Target, the DUF3829 domain-containing protein from *Pseudomonas viridiflava*: MGSGEPIPSKGVAASPCNTGGVYHDELAEAQTTANDYAKTYAALRPVAEQAERFFRPGLDNEFSPEVNEQLRRLIDQTRIQSIPFRQALEQPQLVVRAQQLQTIEASTGHDQHWHTLRFMLLARQTINALDAMSSGASLTPLQLLAMQQSLDNARLEADAFVKALPRLRAKGDKPPIWSVTTA
Starting binder, a 68-residue minibinder: DFSEEEEKEEIRKIYTEILRFLAETADDSEFAEFPLELFLDAAPRASNDPETNRIKADFLRRFFRANS

Structure prediction before any mutation:
């Protein structure tokens, strides 16, 4: 309908959803589908392109207070625009992904798909814990280090699995762990 | 008392290292699709920290380069 756009399976470079004004409306209700994801994705692209200005070649990557404030607004805008998509499409993602992990384990064991999904689950749990600290949850340095160690271990185990595979990829080619998460 | 200030600084250091690790795993030279929702779930609640903001901005631009 109207600005209903195809569901992007990967990055959408151009979207008709740049019609403007959609985000002036009451955002709360209309954003519940893959179409809402495409609109949010399209709105994020110009924000990401503005971020390129802060990474121009030859700069020392020092951020003045003014640049930092612009970046903060950019990141906040990105987060706010993503909320309807996450609420519409990602609940209850952790439960569903954990069930998928068990299903994969039961059918094919700890293969590359299992390792990639496990790492992604740990990363989401870690990010949720970091986000909760902003709203008053208290984590000790030891708890944070444990989460960091879990991420590192999951990554190392995934790498060890790929390294142990038969040498059909003997040229030193090791696929990134992310390449199997789209199945 | 003195250990509380050191604890806050250590927490901030580890938090920043976790974010950098996540941003580096989204490098477009190694990944075709990194779930955007994972980055956005790492909401910039500590957004006044210049280093954290830089890492998140770098992740965002890498993500869109990888998925253009």
């Amino acid at each position: 309908m109207g600005s209903g756009e195809p569901i992007p399976s990967k990055g959408v470079a151009a979207s008709p959803c740049n019609t403007g004004g959609v985000y002036h409306d009451e955002l709360a209700e209309a954003q519940t589908t893959a179409n809402d994801y495409a609109k949010t994705y399209a709105a994020l692209r110009p924000v990401a392109e503005q971020a390129e200005r802060f990474f121009r070649p030859g700069l020392d990557n020092e951020f003045s207070p003014e640049v930092n404030e612009q970046l903060r607004r950019l990141i906040d805008q990105t987060r706010i625009q993503s909320i309807p998509f996450r609420q519409a499409l990602e609940q209850p993602q952790l439960v569903v992904r954990a069930q998928q992990l068990q299903t994969i384990e039961a059918s094919t064991g700890h293969d590359q798909h299992w390792h990639t999904l496990r790492f992604m689950l740990l990363a989401r749990q870690t990010i949720n814990a970091l986000d909760a600290m902003s709203s008053g949850a208290s984590l000790t340095p030891l708890q944070l280090l444990a989460m960091q160690q879990s991420l590192d271990n999951a990554r190392l185990e995934a790498d060890a699995f790929v390294k142990a595979l038969p040498r059909l990829r003997a040229k030193g080619d090791k696929p990134p762990i992310w390449s199997v998460t789209t199945a | 008392d003195f250990s509380e200030e050191e604890e806050k600084e250590e927490i901030r250091k580890i938090y920043t290292e976790i974010l950098r690790f996540l941003a580096e795993t989204a490098d477009d030279s190694e990944f075709a699709e990194f779930p955007l929702e994972l980055f956005l779930d790492a909401a910039p609640r500590a957004s006044n920290d210049p280093e954290t903001n830089r890492i998140k901005a770098d992740f965002l631009r890498r993500f869109f380069r990888a998925n253009s």
Every structure and every effect on binding described here was computed, not measured, and any of them could be mistaken.

### Variant 1: Arg54Leu

The starting binder served as the first baseline. Its Arg54, in helix 3, lay against the target's Phe55 and Phe63, and its side chain hydrogen-bonded to the backbone of the target's Asn61. The mutation put leucine there. Arg54Leu was predicted to render the binder about as potent as the baseline, which stayed in place. Leu54 kept both phenylalanine contacts but lost the hydrogen bond. Leucine's greasy side chain, well suited to aromatic neighbors, may have made up for the lost polar contact.

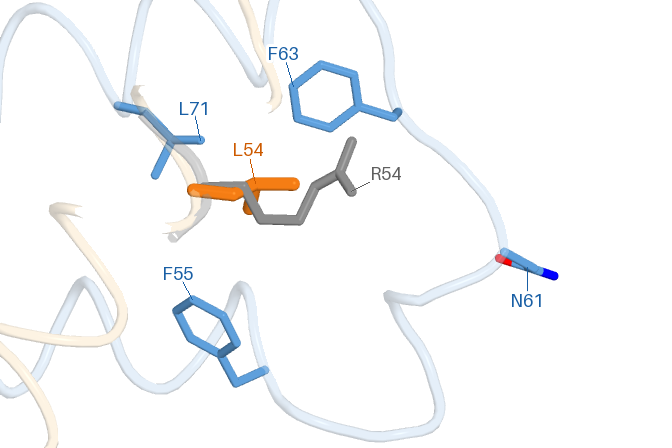
Arg54Leu in close-up, with the old side chain in gray, the new one in orange and the target's Phe55, Asn61, Phe63 and Leu71 in blue. Throughout, dashed lines are the polar contacts of just the one model drawn; a bond that most other predictions lack is treated as absent in the text.

### Variant 2: Ala26Trp

Ala26 sat in the loop after helix 1, only grazing the target's Trp178. The mutation replaced this small residue with a large aromatic one. As long as Ala26Trp was included, the binder was expected to track the baseline closely, and the baseline was kept. Trp26 made no steady contact with the target, although elsewhere the binder's Phe31 gained the target's Thr116 and its Glu37 gained Arg86. Added bulk probably counts for little when it finds no lasting partner.

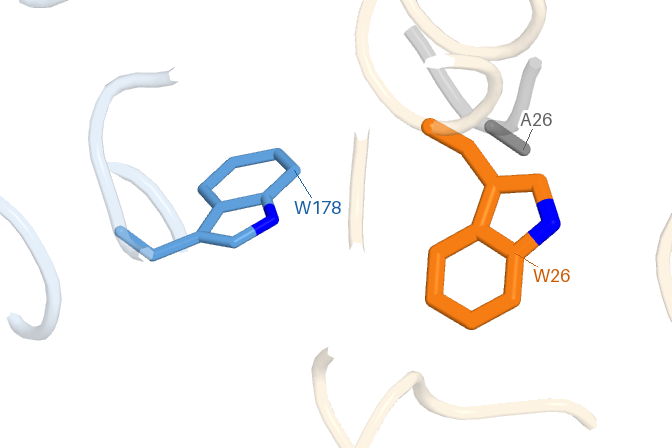
Ala26Trp in close-up, with the target's Trp178.

### Variant 3: Glu24Asp and Leu36Phe

Two mutations came together. Glu24, in helix 1, had no steady target contact; Leu36, in helix 2, lay against the target's Tyr41. Once both were introduced, the interaction was predicted to strengthen, so both were carried into the new baseline. Asp24 still touched nothing steadily, while Phe36 reached the target's Tyr37, Tyr41 and Leu44. The larger aromatic side chain is a plausible source of the gain, but the two changes were never tested apart.

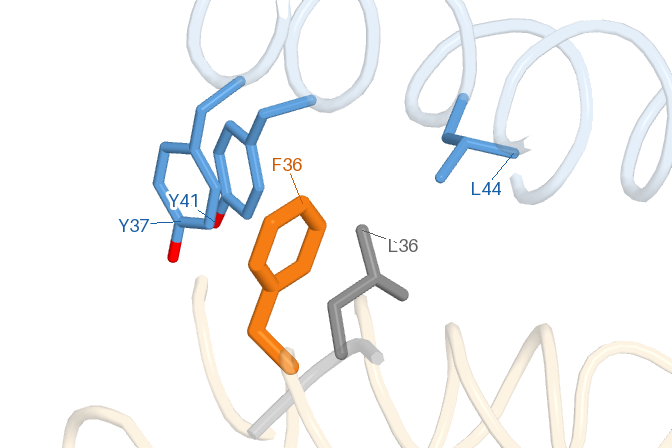
Leu36Phe in close-up, with the target's Tyr37, Tyr41 and Leu44.

### Variant 4: Glu37Ser

Glu37, in helix 2, hydrogen-bonded to the target's Gln93. The mutation substituted a shorter, uncharged serine. Should Glu37Ser be made, the model expected recognition of the target to continue essentially unaltered, and the baseline did not change. Ser37 lost the bond to Gln93 and made only slight contact with the target's Arg124. That single hydrogen bond may therefore have contributed little overall.

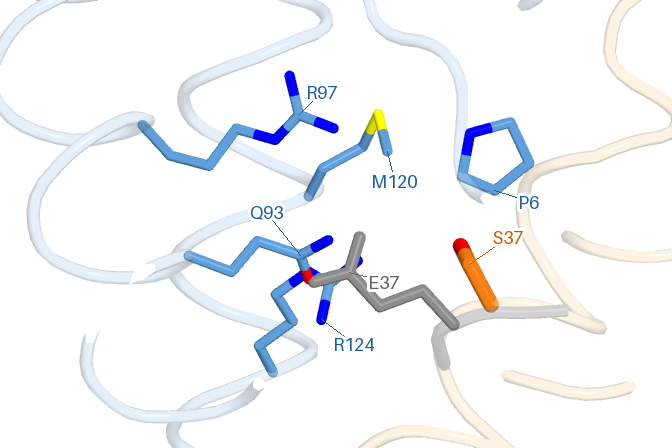
Glu37Ser in close-up, with the target's Pro6, Gln93, Arg97, Met120 and Arg124.

### Variant 5: Asp58Ala

Asp58, in helix 3, rested against the target's Phe55. The mutation trimmed it to alanine, removing both the charge and most of the side chain. Asp58Ala was predicted to render the binder less potent than the baseline, so aspartate was retained. The position of Ala58 could not be modelled with confidence, and the contacts do not settle why the change was unfavorable.

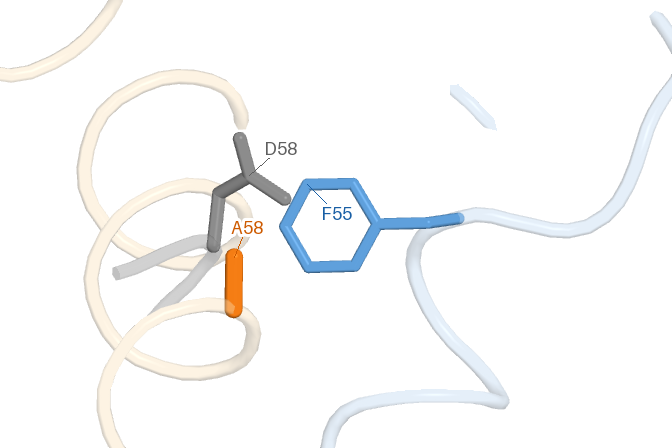
Asp58Ala in close-up, laid onto the earlier design's pose, with the target's Phe55.

### Variant 6: Pro50Arg

Pro50, in helix 3, touched the target's Phe63 and Asn68. The mutation exchanged this compact residue for a long, positively charged one. As long as Pro50Arg was included, the binder was predicted to outbind the baseline by a wide margin, and Arg50 was carried forward. Its side chain hydrogen-bonded to the backbone of the target's Asn61. The whole binder also shifted: Ile11 gained the target's Leu130, Ile14 gained Gln148 and Tyr15 gained Ile127, while Glu7, Glu10 and Ile11 left Pro141. Arginine's reach and polarity probably helped, though the contacts cannot separate its own effect from that of the shift.

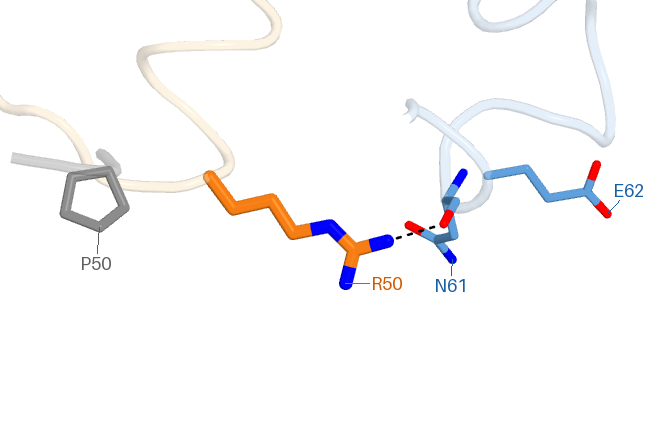
Pro50Arg in close-up, with the old binder laid onto the new pose and the target's Asn61 and Glu62.

### Variant 7: Arg61Leu and Phe64Leu

Both mutations fell in helix 3. Arg61 lay against the target's Glu52 and Phe55, and Phe64 against Tyr41, Leu44, Arg45 and Ala48. Once both leucines were introduced, the interaction was predicted to weaken greatly, and neither was kept. Leu61 still touched Glu52, but Leu64 retained only Ala48. The binder shifted as well, returning to Pro141 and giving up the contacts gained with Arg50. Leucine is smaller than phenylalanine and may have filled the site at position 64 poorly, but the pair was not separated.

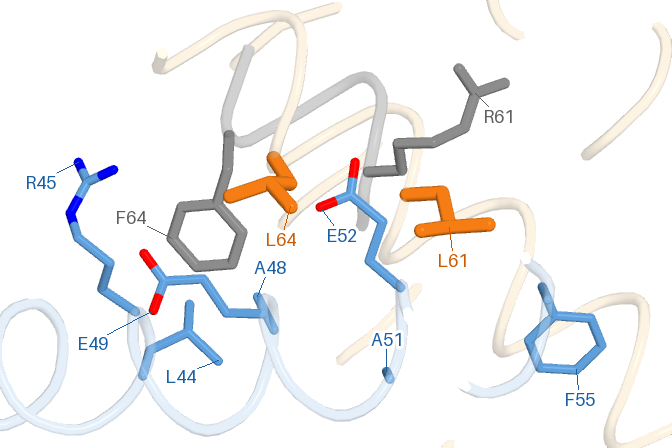
Arg61Leu and Phe64Leu in close-up, with the target's Leu44, Arg45, Ala48, Glu49, Ala51, Glu52 and Phe55.

### Variant 8: Asp41Gln and Ala57His

Asp41, in helix 2, formed a salt bridge with the target's Arg86 and touched Ile127. Ala57, in helix 3, sat against Phe55 and Phe63. The mutations brought in a neutral glutamine and a bulkier histidine. Should both be made, recognition of the target was predicted to deteriorate severely, and the baseline stood. Neither new side chain could be placed confidently. Glutamine has no charge with which to pair with Arg86, which may be part of the problem, but the share owed to histidine is unknown.

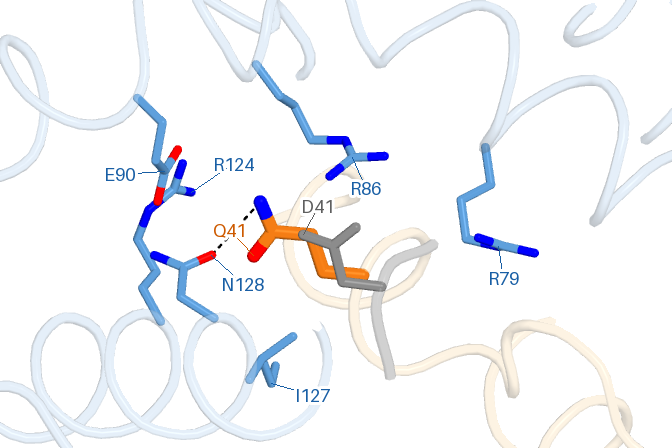
Asp41Gln in close-up, with the target's Arg79, Arg86, Glu90, Arg124, Ile127 and Asn128.

### Variant 9: Asp58Arg

Position 58 came up again, still with aspartate against the target's Phe55. This mutation reversed the charge. Asp58Arg was predicted to render the binder more potent than the baseline, and Arg58 was carried forward. The new side chain had no steady target contact of its own. Elsewhere, Glu30 gained a hydrogen bond to the target's His113 and Phe31 gained Leu117, while Ala57 lost Phe63 and Phe64 lost Ala48. The contacts do not directly explain the gain; a positive charge may simply suit a region that includes the acidic Glu52.

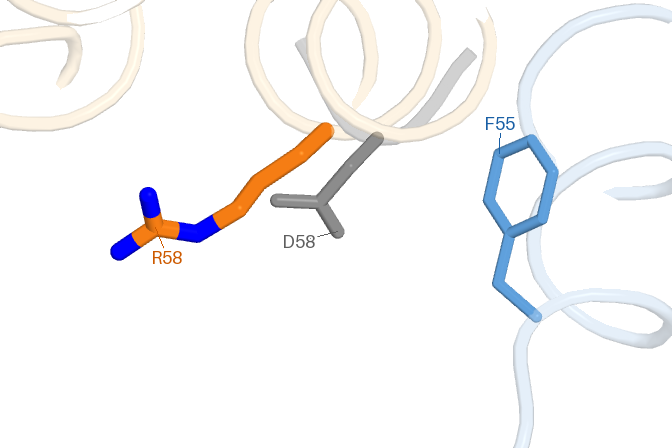
Asp58Arg in close-up, with the target's Phe55.

### Variant 10: Tyr15Trp

Tyr15, in helix 1, lay against the target's Ile127 and Leu130. The mutation exchanged one aromatic residue for a larger one. As long as Tyr15Trp was included, the binder was expected to track the baseline closely, so tyrosine stayed. Trp15 held the same two contacts. Farther away, Asp28 gained a hydrogen bond to the target's His113 as Glu30 lost its own. Two broad aromatic side chains probably serve this greasy patch about equally well.

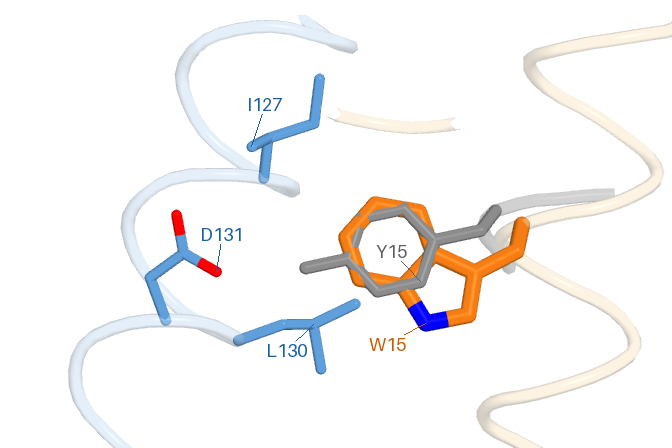
Tyr15Trp in close-up, with the target's Ile127, Leu130 and Asp131.

### Variant 11: Leu22His

Leu22, in helix 1, lay against the target's Met120. The mutation replaced it with a more polar, ring-bearing histidine. Once Leu22His was introduced, the interaction was predicted to weaken, and leucine was retained. His22 had no steady target contact, and the binder shifted, losing Glu10's hydrogen bond to Gln148 and Glu30's to His113. A polar side chain is probably a poor replacement for leucine beside methionine.

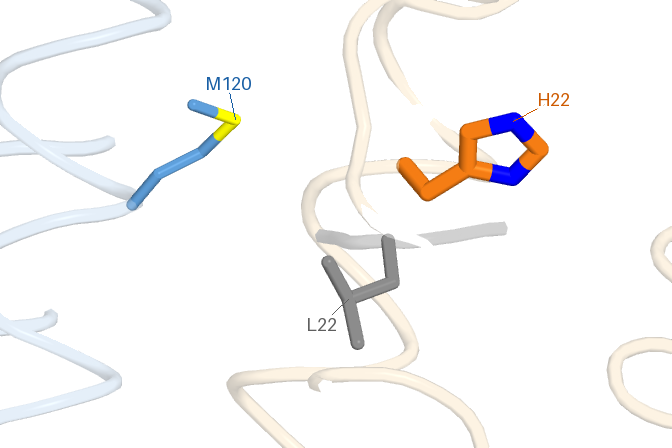
Leu22His in close-up, with the target's Met120.

### Variant 12: Arg61Tyr

Arg61, in helix 3, formed a salt bridge with the target's Glu52. The mutation removed the positive charge but supplied an aromatic ring. Should Arg61Tyr be made, recognition of the target was expected to continue much as before, and the baseline kept its arginine. Tyr61 lay against both Glu49 and Glu52. These broader contacts may have compensated for the lost charge pairing.

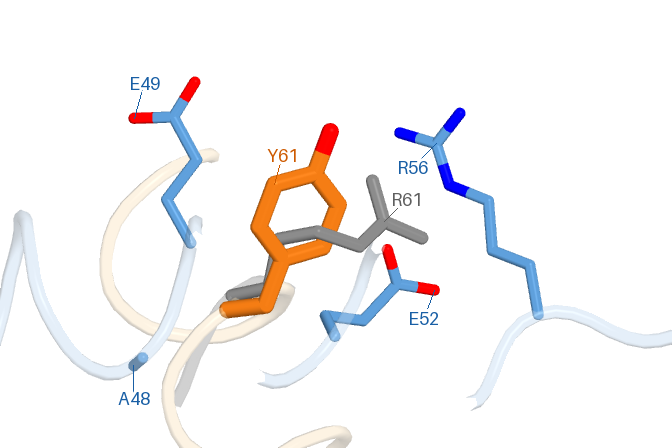
Arg61Tyr in close-up, with the target's Ala48, Glu49, Glu52 and Arg56.

### Variant 13: Glu37Ile and Arg50Met

Glu37, in helix 2, touched the target's Arg86 and hydrogen-bonded to Gln93; Arg50, in helix 3, lay against Phe63. Both mutations replaced charged residues with greasy ones. Together they were predicted to render the binder far less potent than the baseline, and neither was kept. Ile37 moved to Phe85, while Met50 touched Phe63, Ser64 and Asn68. The binder shifted back toward Pro141, losing helix 1 contacts with Leu130 and Gln148. The loss of arginine's charge may have mattered, but the pair was not separated.

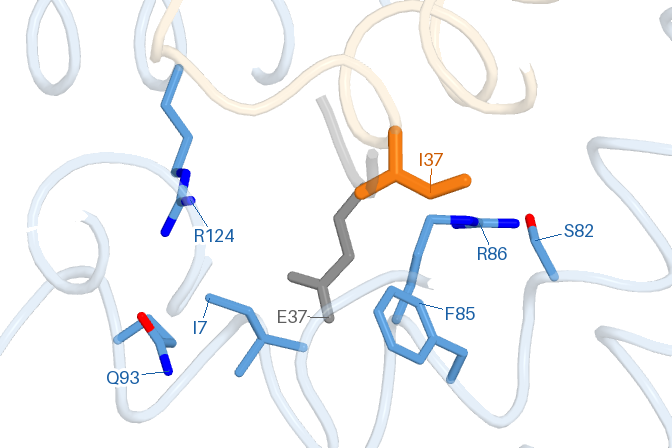
Glu37Ile in close-up, with the target's Ile7, Ser82, Phe85, Arg86, Gln93 and Arg124.

### Variant 14: Glu7Ser and Phe34Gln

Glu7, in helix 1, made slight contact with the target's Met133 and Leu144. Phe34, in helix 2, lay against Arg97, Leu117, Met120, Leu121 and Arg124. As long as both mutations were included, the binder was expected to track the baseline closely, which remained unchanged. Ser7 still grazed Leu144, and Gln34 kept only Arg97 and Met120. Glutamine's polarity may suit Arg97 well enough to offset the lost greasy contact.

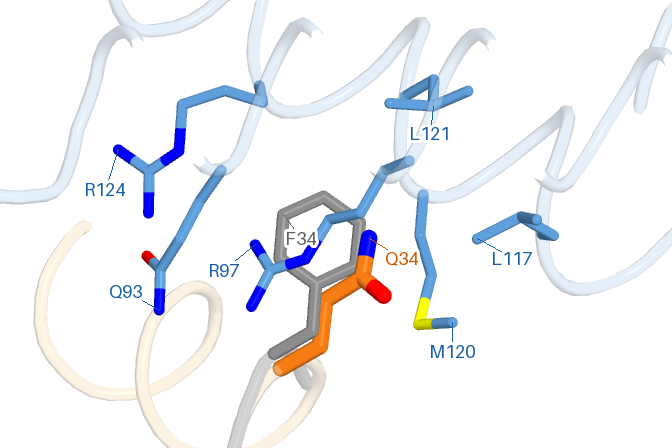
Phe34Gln in close-up, with the target's Gln93, Arg97, Leu117, Met120, Leu121 and Arg124.

### Variant 15: Phe34Glu

Phe34 was still in the baseline, with the same five target contacts. This mutation introduced a negative charge. Once Phe34Glu was introduced, the interaction was predicted to persist essentially unaltered, and phenylalanine stayed. Glu34 kept Arg97 and Met120 and formed a salt bridge with Arg97. That charge pairing probably balanced the contacts given up.

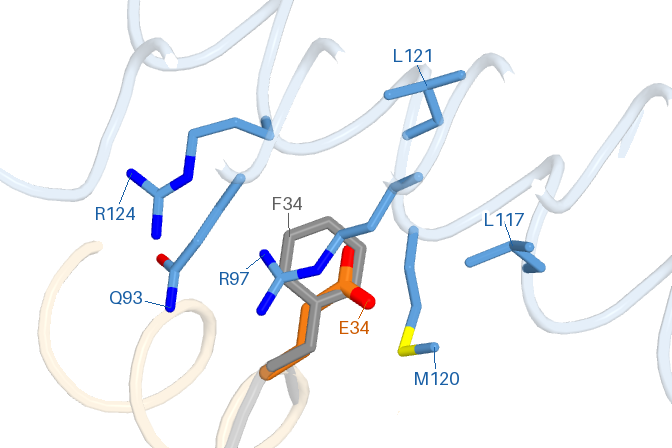
Phe34Glu in close-up, with the target's Gln93, Arg97, Leu117, Met120, Leu121 and Arg124.

### The final design

The best design combined Glu24Asp, Leu36Phe, Pro50Arg and Asp58Arg, and was predicted to bind far better than the starting binder.

Final binder: DFSEEEEKEEIRKIYTEILRFLADTADDSEFAEFPFELFLDAAPRASNDRETNRIKARFLRRFFRANS

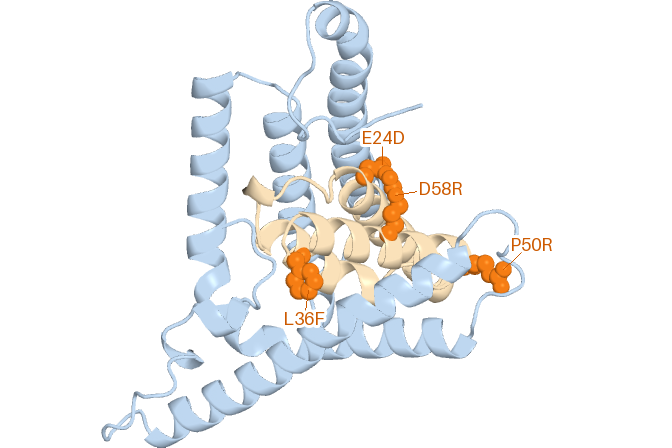
The whole final complex, with the target in pale blue, the binder in pale orange and the side chains that differ from the start as orange spheres.

### What this target wants from a binder

The predictions favor greasy side chains where the binder's helices meet the target's greasy surface. Leucine at position 22 suits Met120 better than histidine does, and position 15 accepts either tyrosine or tryptophan. Phenylalanine at position 36 looks favorable beside Tyr41 and Leu44, although it arrived with Asp24. Phenylalanine at position 64 appears worth keeping, with the caution that its replacement was tested only alongside Arg61Leu.

In helix 3, the predictions favor arginine at position 50 over proline and at position 58 over aspartate or alanine, even though Arg58 has no steady contact to explain its benefit. Position 61 tolerates arginine or tyrosine near Glu52. In helix 2, Asp41 is best left to pair with Arg86, though its loss was tested only together with a change at Ala57.

Other positions are more forgiving: 54 accepts leucine, 37 accepts serine, and 34 accepts glutamate, or glutamine when paired with Ser7. The changes to avoid are polar replacements at position 22, bulk without a partner at position 26, and the pairings of Arg61Leu with Phe64Leu, Asp41Gln with Ala57His, and Glu37Ile with Arg50Met.